Target, an SRPBCC domain-containing protein from Chloroflexota: MEINRDAPIVLKHEIVVFAPPKQVWERLAQVEYWPAWHPDIGNAEWVDDEPMVRRGFRFGVKMFRFNARLKIYDEPLVIGWEARHMFSSHRQVFRLEGDYRQTMLISEASYEGPMLKMMADRFRDPLDRFGQTWLAAIKTNIESARENGVRLPGARRPR

Starting minibinder: GRPFTKEEIKRIFKKAWEIAKKPFLSGEAKKDAIRDMQPLLVFLFPKQWKELLKKFVKELDKLEREVGQ

Computed backbone of the complex, before any changes:
């Protein structure tokens, strides 16, 4: 899977997180804990019962709900999914590059669908802010825990 | 953002209606359409969303009766 470069809305954001890729990965991969640290995500749950088959999940962004499926799971380097709302769909890819000191977290997303194409000018800025929030929230969550003198092996602490 | 024009409102509503009626083969499709339409109307039409949602539901109810016959 790749993002759709020809979509009406294509967004890219980057941030440096002062933590190894494994800690950043765990925030992204543990979908059920997204609501604990992401201010715009109110719920998130796997639709599959067994961990070995966890690919489908649902999540809510403010009042919008999405059905999603993991399409890339290359731990700890690349995670990505496709997500659907009734009137739109999107693809999200996170890439992690770094070492034991820090991670460059790169987010790319493409948003499409007939309604979105018609109203792209109204959705671009809110979706851009949502994309920035992903990165800022991960950085804040990880670095606040480290600043308080708590070493997080695997960074799996819920808020 | 700036207010939508009358023509923009008409196009948005027509398109949303066309999308919503395509999967209308079950009672769950109606519930899903209402649930997904509401936040879209709140976002696009914050002053009118309740009235627009009521109209959307009326059209879904009409479709439901037509499919059920």
């Amino acid at each position: 899977m790749e993002i759709n470069r020809d979509a009406p809305i294509v967004l890219k954001h980057e941030i440096v997180v002062f933590a190894p890729p494994k800690q950043v990965w765990e925030r992204l991969a543990q979908v059920e804990y997204w609501p604990a640290w992401h201010p715009d995500i109110g719920n998130a749950e796997w639709v599959d019962d067994e961990p070995m088959v966890r690919r489908g999940f649902r999540f809510g962004v403010k009042m919008f709900r999405f059905n999603a499926r993991l399409k890339i799971y290359d731990e700890p380097l690349v995670i990505g999914w496709e997500a659907r709302h009734m009137f739109s769909s999107h693809r999200q890819v996170f890439r992690l590059e770094g070492d034991y000191r820090q991670t460059m977290l790169i987010s790319e997303a493409s948003y499409e669908g007939p309604m979105l194409k018609m109203m792209a000018d109204r959705f671009r800025d809110p979706l851009d802010r949502f994309g920035q929030t992903w990165l800022a929230a991960i950085k804040t969550n990880i670095e606040s825990a480290r600043e308080n003198g708590v070493r997080l092996p695997g960074a799996r602490r819920p808020r | 953002g700036r207010p939508f024009t009358k023509e923009e409102i008409k196009r948005i509503f027509k398109k949303a209606w066309e999308i919503a009626k395509k999967p209308f083969l079950s009672g769950e499709a109606k519930k899903d359409a209402i649930r997904d339409m509401q936040p879209l109307l709140v976002f696009l039409f914050p002053k009118q969303w309740k009235e627009l949602l009521k109209k959307f539901v009326k059209e879904l109810d009409k479709l439901e009766r037509e499919v059920g016959q």

All structures and binding effects described here are computed predictions, not measurements.

## Trial 1: P39A

Q: Pro39, in the binder's second helix, rests against the target's Met63 and Phe64. What does P39A do?

A: The modelled interaction gets much stronger, and the edit is kept. Ala39 retains both partners. Binder Asp32, Val42 and Phe43 gain packing with target Arg65, Met63 and Phe64, respectively, while binder Asp36 loses a backbone hydrogen bond to target His85 and binder Leu40 leaves target Phe123. Proline disrupts helices, so alanine probably lets this one seat better.

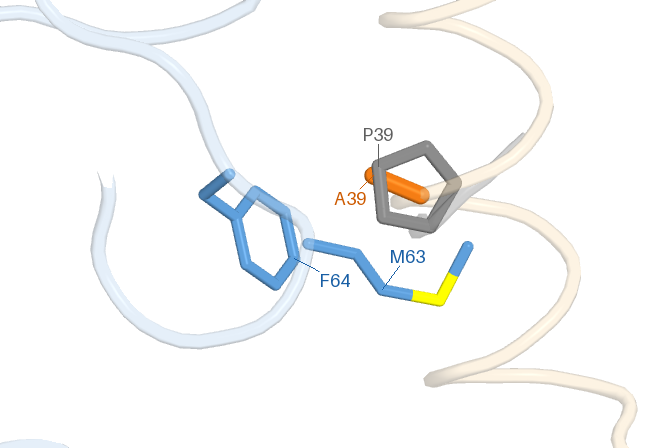
P39A beside target Met63 and Phe64, with the old side chain gray, the new one orange and target residues blue. In every panel, a dashed line is a polar contact in that particular model; the text goes by what most predictions agree on, which may be fewer bonds.

## Trial 2: Q38K

Q: The neighbouring Gln38 touches target Met63. How does Q38K fare?

A: It weakens the modelled interaction and is dropped. Lys38 still touches Met63, so the contacts do not explain the loss, though a charge may be less welcome beside that nonpolar side chain.

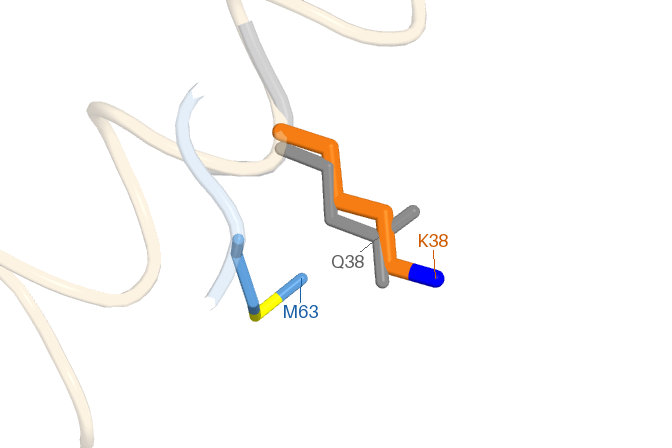
Q38K beside target Met63.

## Trial 3: I12R

Q: Ile12, in the binder's first helix, lies against target Met118 and Met119. What follows from I12R?

A: The modelled interaction becomes far weaker, and Ile12 stays. The variant cannot be placed reliably on the target. A long, charged arginine probably suits the two greasy methionines poorly.

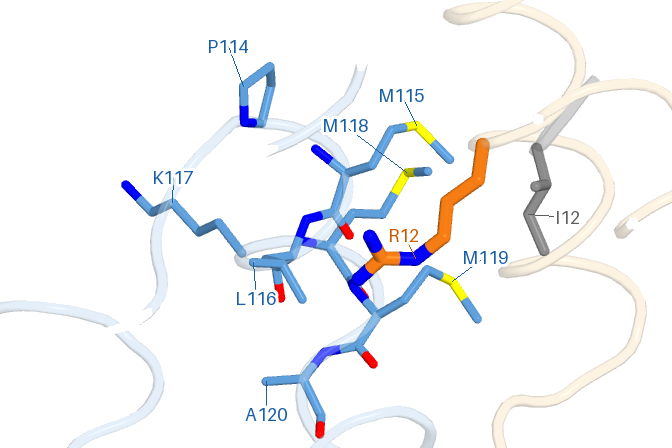
I12R laid onto the earlier design's pose, with target residues Pro114 through Ala120.

## Trial 4: R2F

Q: Arg2, in the binder's opening loop, makes a backbone hydrogen bond to target Arg122, with their positive charges close together. What happens with R2F?

A: A much weaker modelled interaction results, so Arg2 remains. No dependable binding arrangement emerges, leaving the cause unclear. Removing an apparent charge repulsion is no guarantee of improvement.

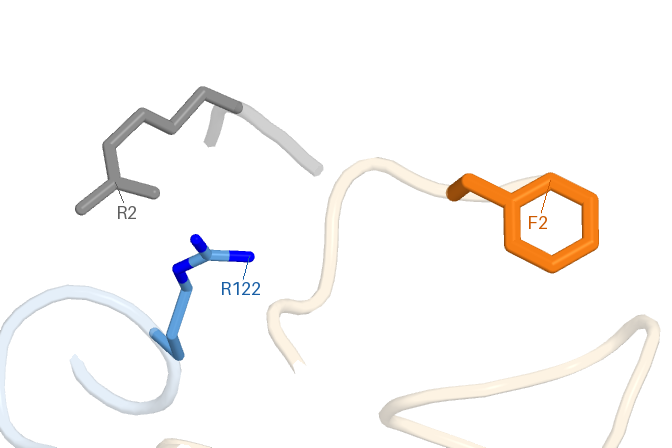
R2F laid onto the earlier design's pose, near target Arg122.

## Trial 5: F43Y

Q: Phe43, in the binder's second helix, contacts target Phe64, Arg122, Phe123 and Pro126. What does adding a hydroxyl through F43Y do?

A: The modelled interaction gets weaker, and the edit is set aside. Tyr43 trades packing against Arg122 for a hydrogen bond to its backbone, keeping the other partners. That bond may not repay the cost of taking a hydroxyl out of water.

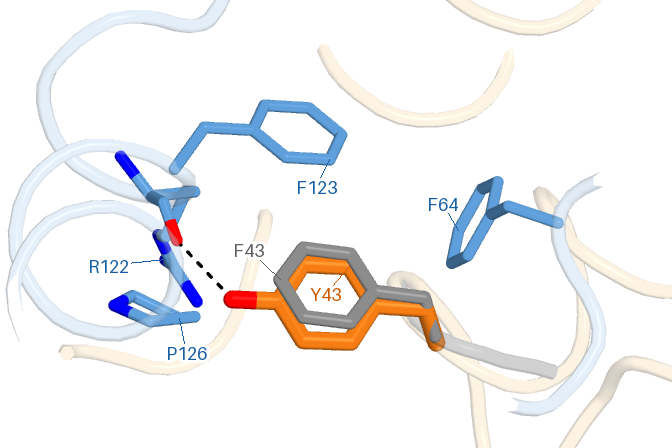
F43Y among target Phe64, Arg122, Phe123 and Pro126.

## Trial 6: P23A

Q: Pro23, in the binder's first helix, has no consistent contact with the target. Does P23A matter?

A: Yes, the modelled interaction strengthens greatly, making P39A+P23A the best design so far. Ala23 reaches target Met86, and binder Leu40 meets target Met115. Binder Asp36 gains a hydrogen bond to target His85 but loses its salt bridge to target Arg65, and some packing elsewhere goes too. A more regular helix and the new nonpolar contacts may both help.

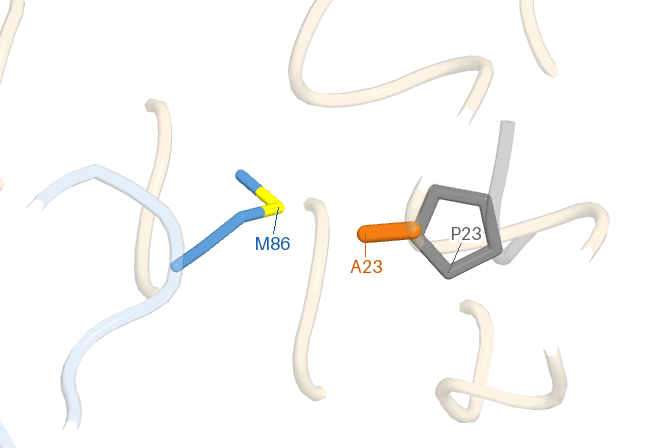
P23A beside target Met86.

## Trial 7: A39F

Q: Binder Ala39 sits against target Met63 and Phe64. What comes of enlarging it with A39F?

A: The modelled interaction weakens sharply, so alanine stays. Phe39 touches the same residues, but binder Gln38 loses target Met63, and target Met115 contacts binder Ala16 instead of Leu40. The ring is probably too bulky for the helix to sit as before.

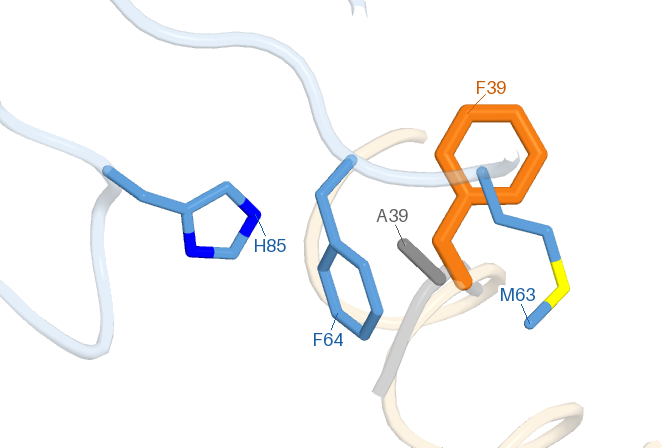
A39F with target Met63, Phe64 and His85.

## Trial 8: A16M

Q: Ala16, in the binder's first helix, touches target Phe87. What is the effect of A16M?

A: The modelled interaction is about the same, and the edit is not kept. Met16 adds target Met115, while binder Leu40 and Leu44 also gain nonpolar contacts. There seems to be room here, but filling it brings no clear benefit.

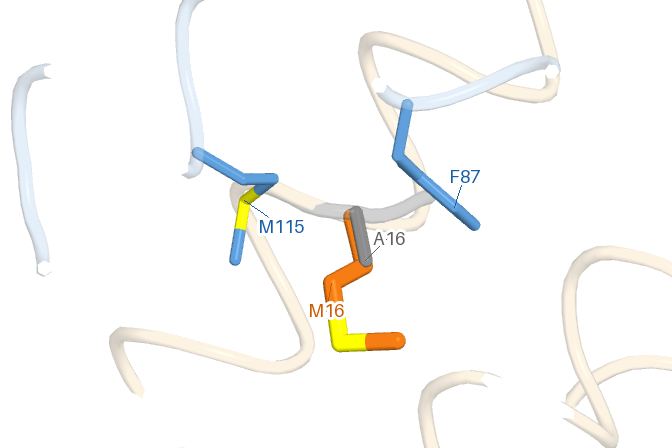
A16M with target Phe87 and Met115.

## Trial 9: D36V

Q: Asp36, in the binder's second helix, nestles against target His85 and Met86, hydrogen bonding to the histidine and to the methionine's backbone. How does D36V turn out?

A: It leaves the modelled interaction far weaker and is discarded. The variant's placement is uncertain. Valine's side chain cannot form hydrogen bonds and is a modest helix former, either of which could contribute.

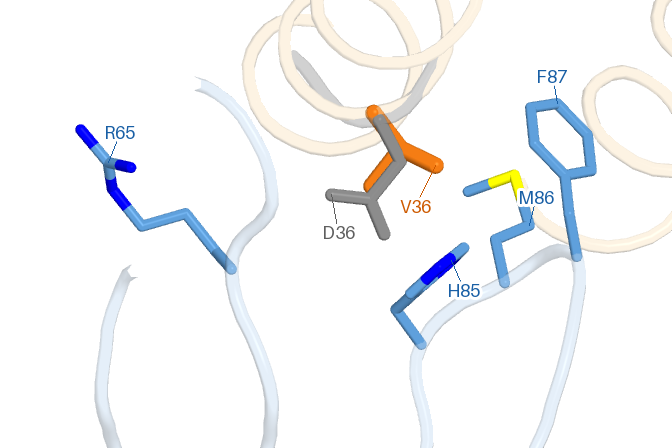
D36V with target Arg65, His85, Met86 and Phe87.

## Trial 10: I12E

Q: Binder Ile12 contacts target Met118 and Met119. What does a negative charge, through I12E, do there?

A: The modelled interaction gets much weaker, so isoleucine is retained. Glu12 keeps only Met118. Despite some new packing elsewhere, binder Phe4 also loses Met119, and binder Arg2 loses its hydrogen bond to target Arg122. Both charges fare badly here, suggesting a need for a hydrophobic side chain.

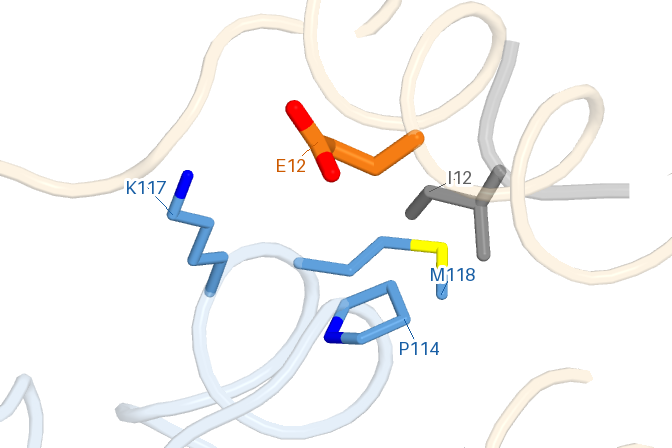
I12E with target Pro114, Lys117 and Met118, the old binder laid onto the new pose.

## Trial 11: R35D

Q: Arg35, in the binder's second helix, lies against the similarly charged target Arg65. What does reversing its charge with R35D do?

A: Little changes in the modelled interaction's strength, and Arg35 stays. Asp35 only grazes Arg65, which instead engages binder Asp32 and forms a salt bridge with binder Asp36. Losses may offset these gains: Asp36 gives up its hydrogen bond to target His85, and binder Ile12 leaves target Met118.

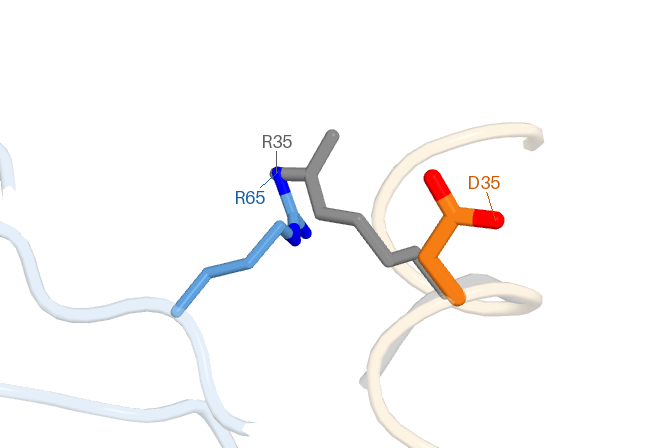
R35D beside target Arg65.

## Trial 12: L40F

Q: Leu40, in the binder's second helix, meets target Phe87 and Met115. How does L40F compare?

A: The modelled interaction holds roughly steady, and leucine remains. Phe40 keeps both partners and adds target Phe123, while the hydrogen bond from binder Asp36 to target His85 disappears. Either hydrophobic side chain appears to fit.

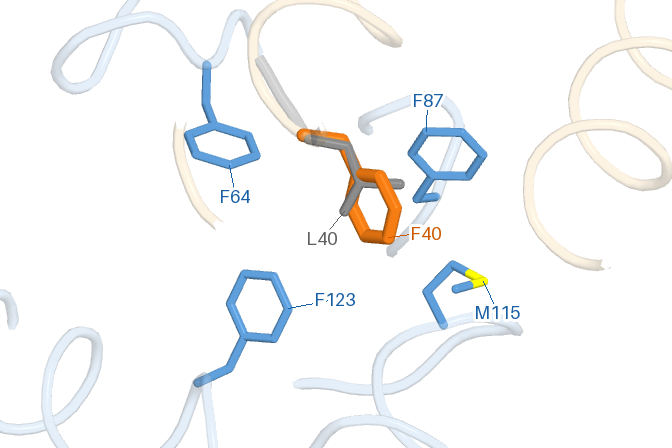
L40F among target Phe64, Phe87, Met115 and Phe123.

## Trial 13: E28K

Q: Glu28, in the loop between the binder's first and second helices, touches target Met86. What does E28K bring?

A: The modelled interaction gets stronger, and P39A+P23A+E28K becomes the best design so far. Lys28 also touches Met86, with no new salt bridge, so the contacts leave the gain unexplained. Lysine's longer hydrocarbon stretch or the changed charge may help.

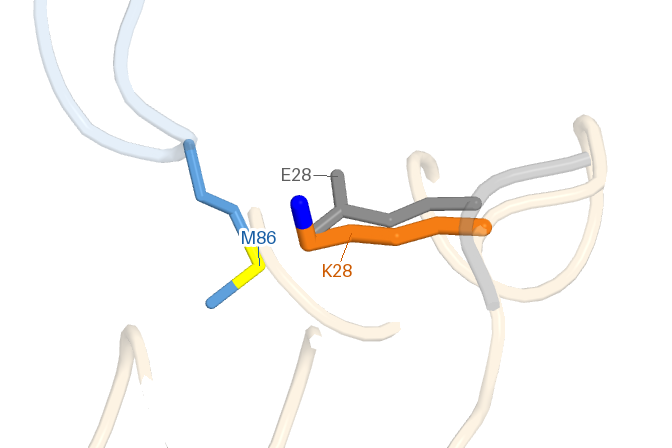
E28K beside target Met86.

## Trial 14: R11K

Q: Arg11, in the binder's first helix, just brushes target Met118. What happens with R11K?

A: The modelled interaction is essentially unchanged, and the edit is left out. Lys11 has no lasting target contact, as might be expected of a charge-preserving swap at the interface's edge.

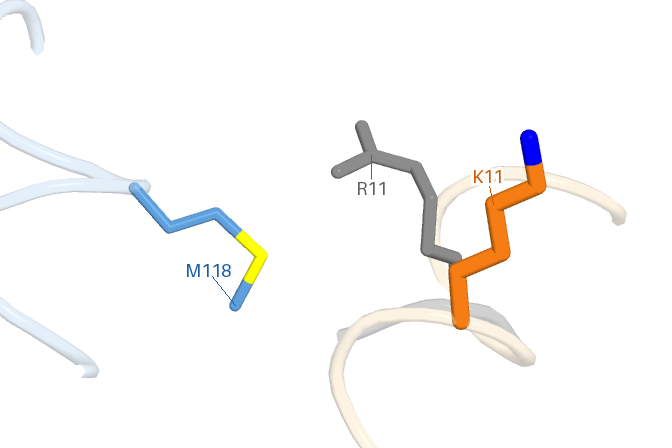
R11K near target Met118.

## Trial 15: L44N

Q: Leu44, in the binder's second helix, makes only light contact with target Met119, Arg122 and Phe123. Does L44N make a difference?

A: Yes, the modelled interaction is far weaker, and leucine stays. There is no trustworthy pose to inspect. Polar asparagine may disturb the nonpolar patch or the helix itself, which would explain why such light contact matters.

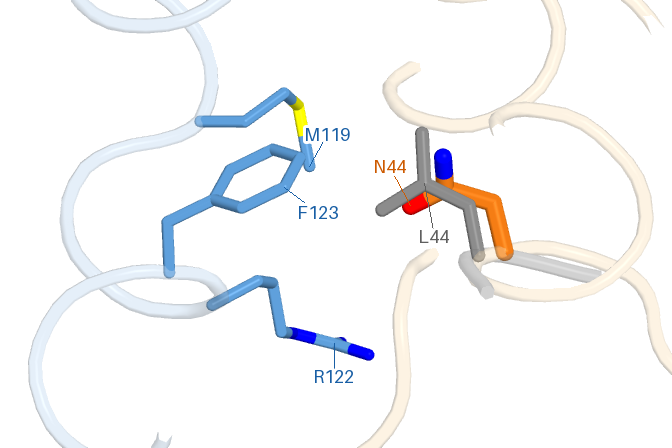
L44N laid onto the earlier design's pose, with target Met119, Arg122 and Phe123.

## Trial 16: A33V

Q: Ala33, in the binder's second helix, scarcely reaches target Met86. What does A33V change?

A: The modelled interaction stays about level, so the edit is not adopted. Val33 sits more fully against Met86, and binder Leu44 against target Phe123, but this extra packing apparently adds little.

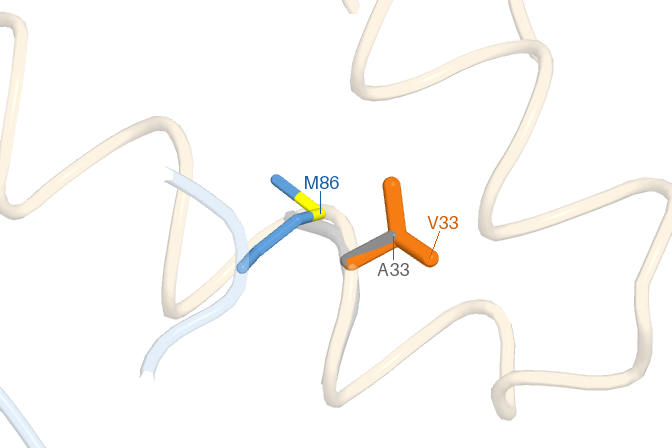
A33V beside target Met86.

## Trial 17: K28R

Q: Lys28, in the binder's loop, leans on target Met86. How does K28R fare?

A: No appreciable change in the modelled interaction follows, and lysine stays. Arg28 keeps the Met86 contact, suggesting that either long, positive side chain serves.

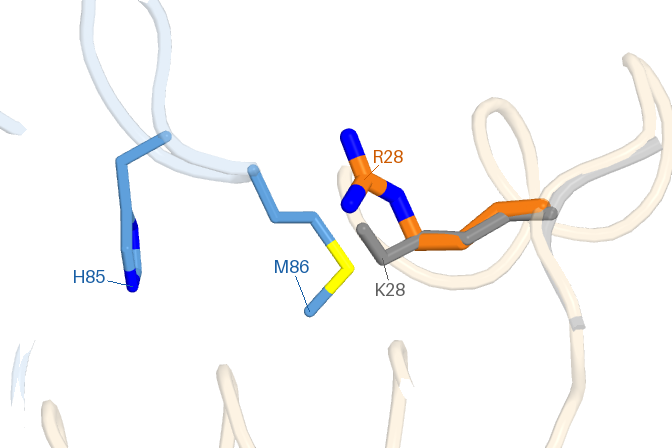
K28R with target His85 and Met86.

## The resulting design

The overall best is P23A+E28K+A39 in place of Pro39, that is, P23A+E28K+P39A. Its interface is confidently predicted, and its modelled interaction is much stronger than the starting design's.

Final sequence: GRPFTKEEIKRIFKKAWEIAKKAFLSGKAKKDAIRDMQALLVFLFPKQWKELLKKFVKELDKLEREVGQ

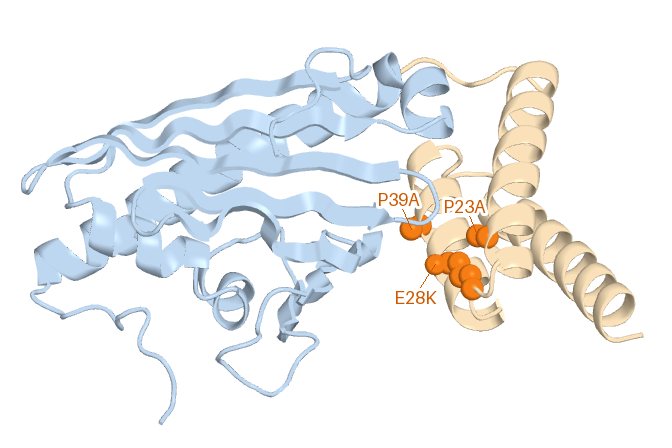
The whole final complex, with the target pale blue, the binder pale orange and the side chains changed by P23A+E28K+P39A as orange spheres.

## What this target wants from a binder

The predictions favor helices that present nonpolar side chains to a surface rich in methionine and phenylalanine. Binder position 12 prefers a hydrophobic residue against target Met119. Position 43 prefers phenylalanine to tyrosine among target Phe64, Arg122, Phe123 and Pro126, with leucine beside it at 44. Position 40 accepts leucine or phenylalanine against target Phe87 and Met115, whereas 39 does best with small alanine against target Met63 and Phe64.

Around target Met86, the predictions favor alanine at binder position 23, lysine or arginine at 28, and aspartate over valine at 36, although the final model shows Asp36 packing without its earlier hydrogen bonds.

They disfavor proline at binder positions 23 and 39, a bulky ring at 39, charge at 12, asparagine at 44, lysine at 38 and phenylalanine in place of Arg2. The larger side chains tried at 16, 33 and 40 add contacts without a clear gain in predicted binding.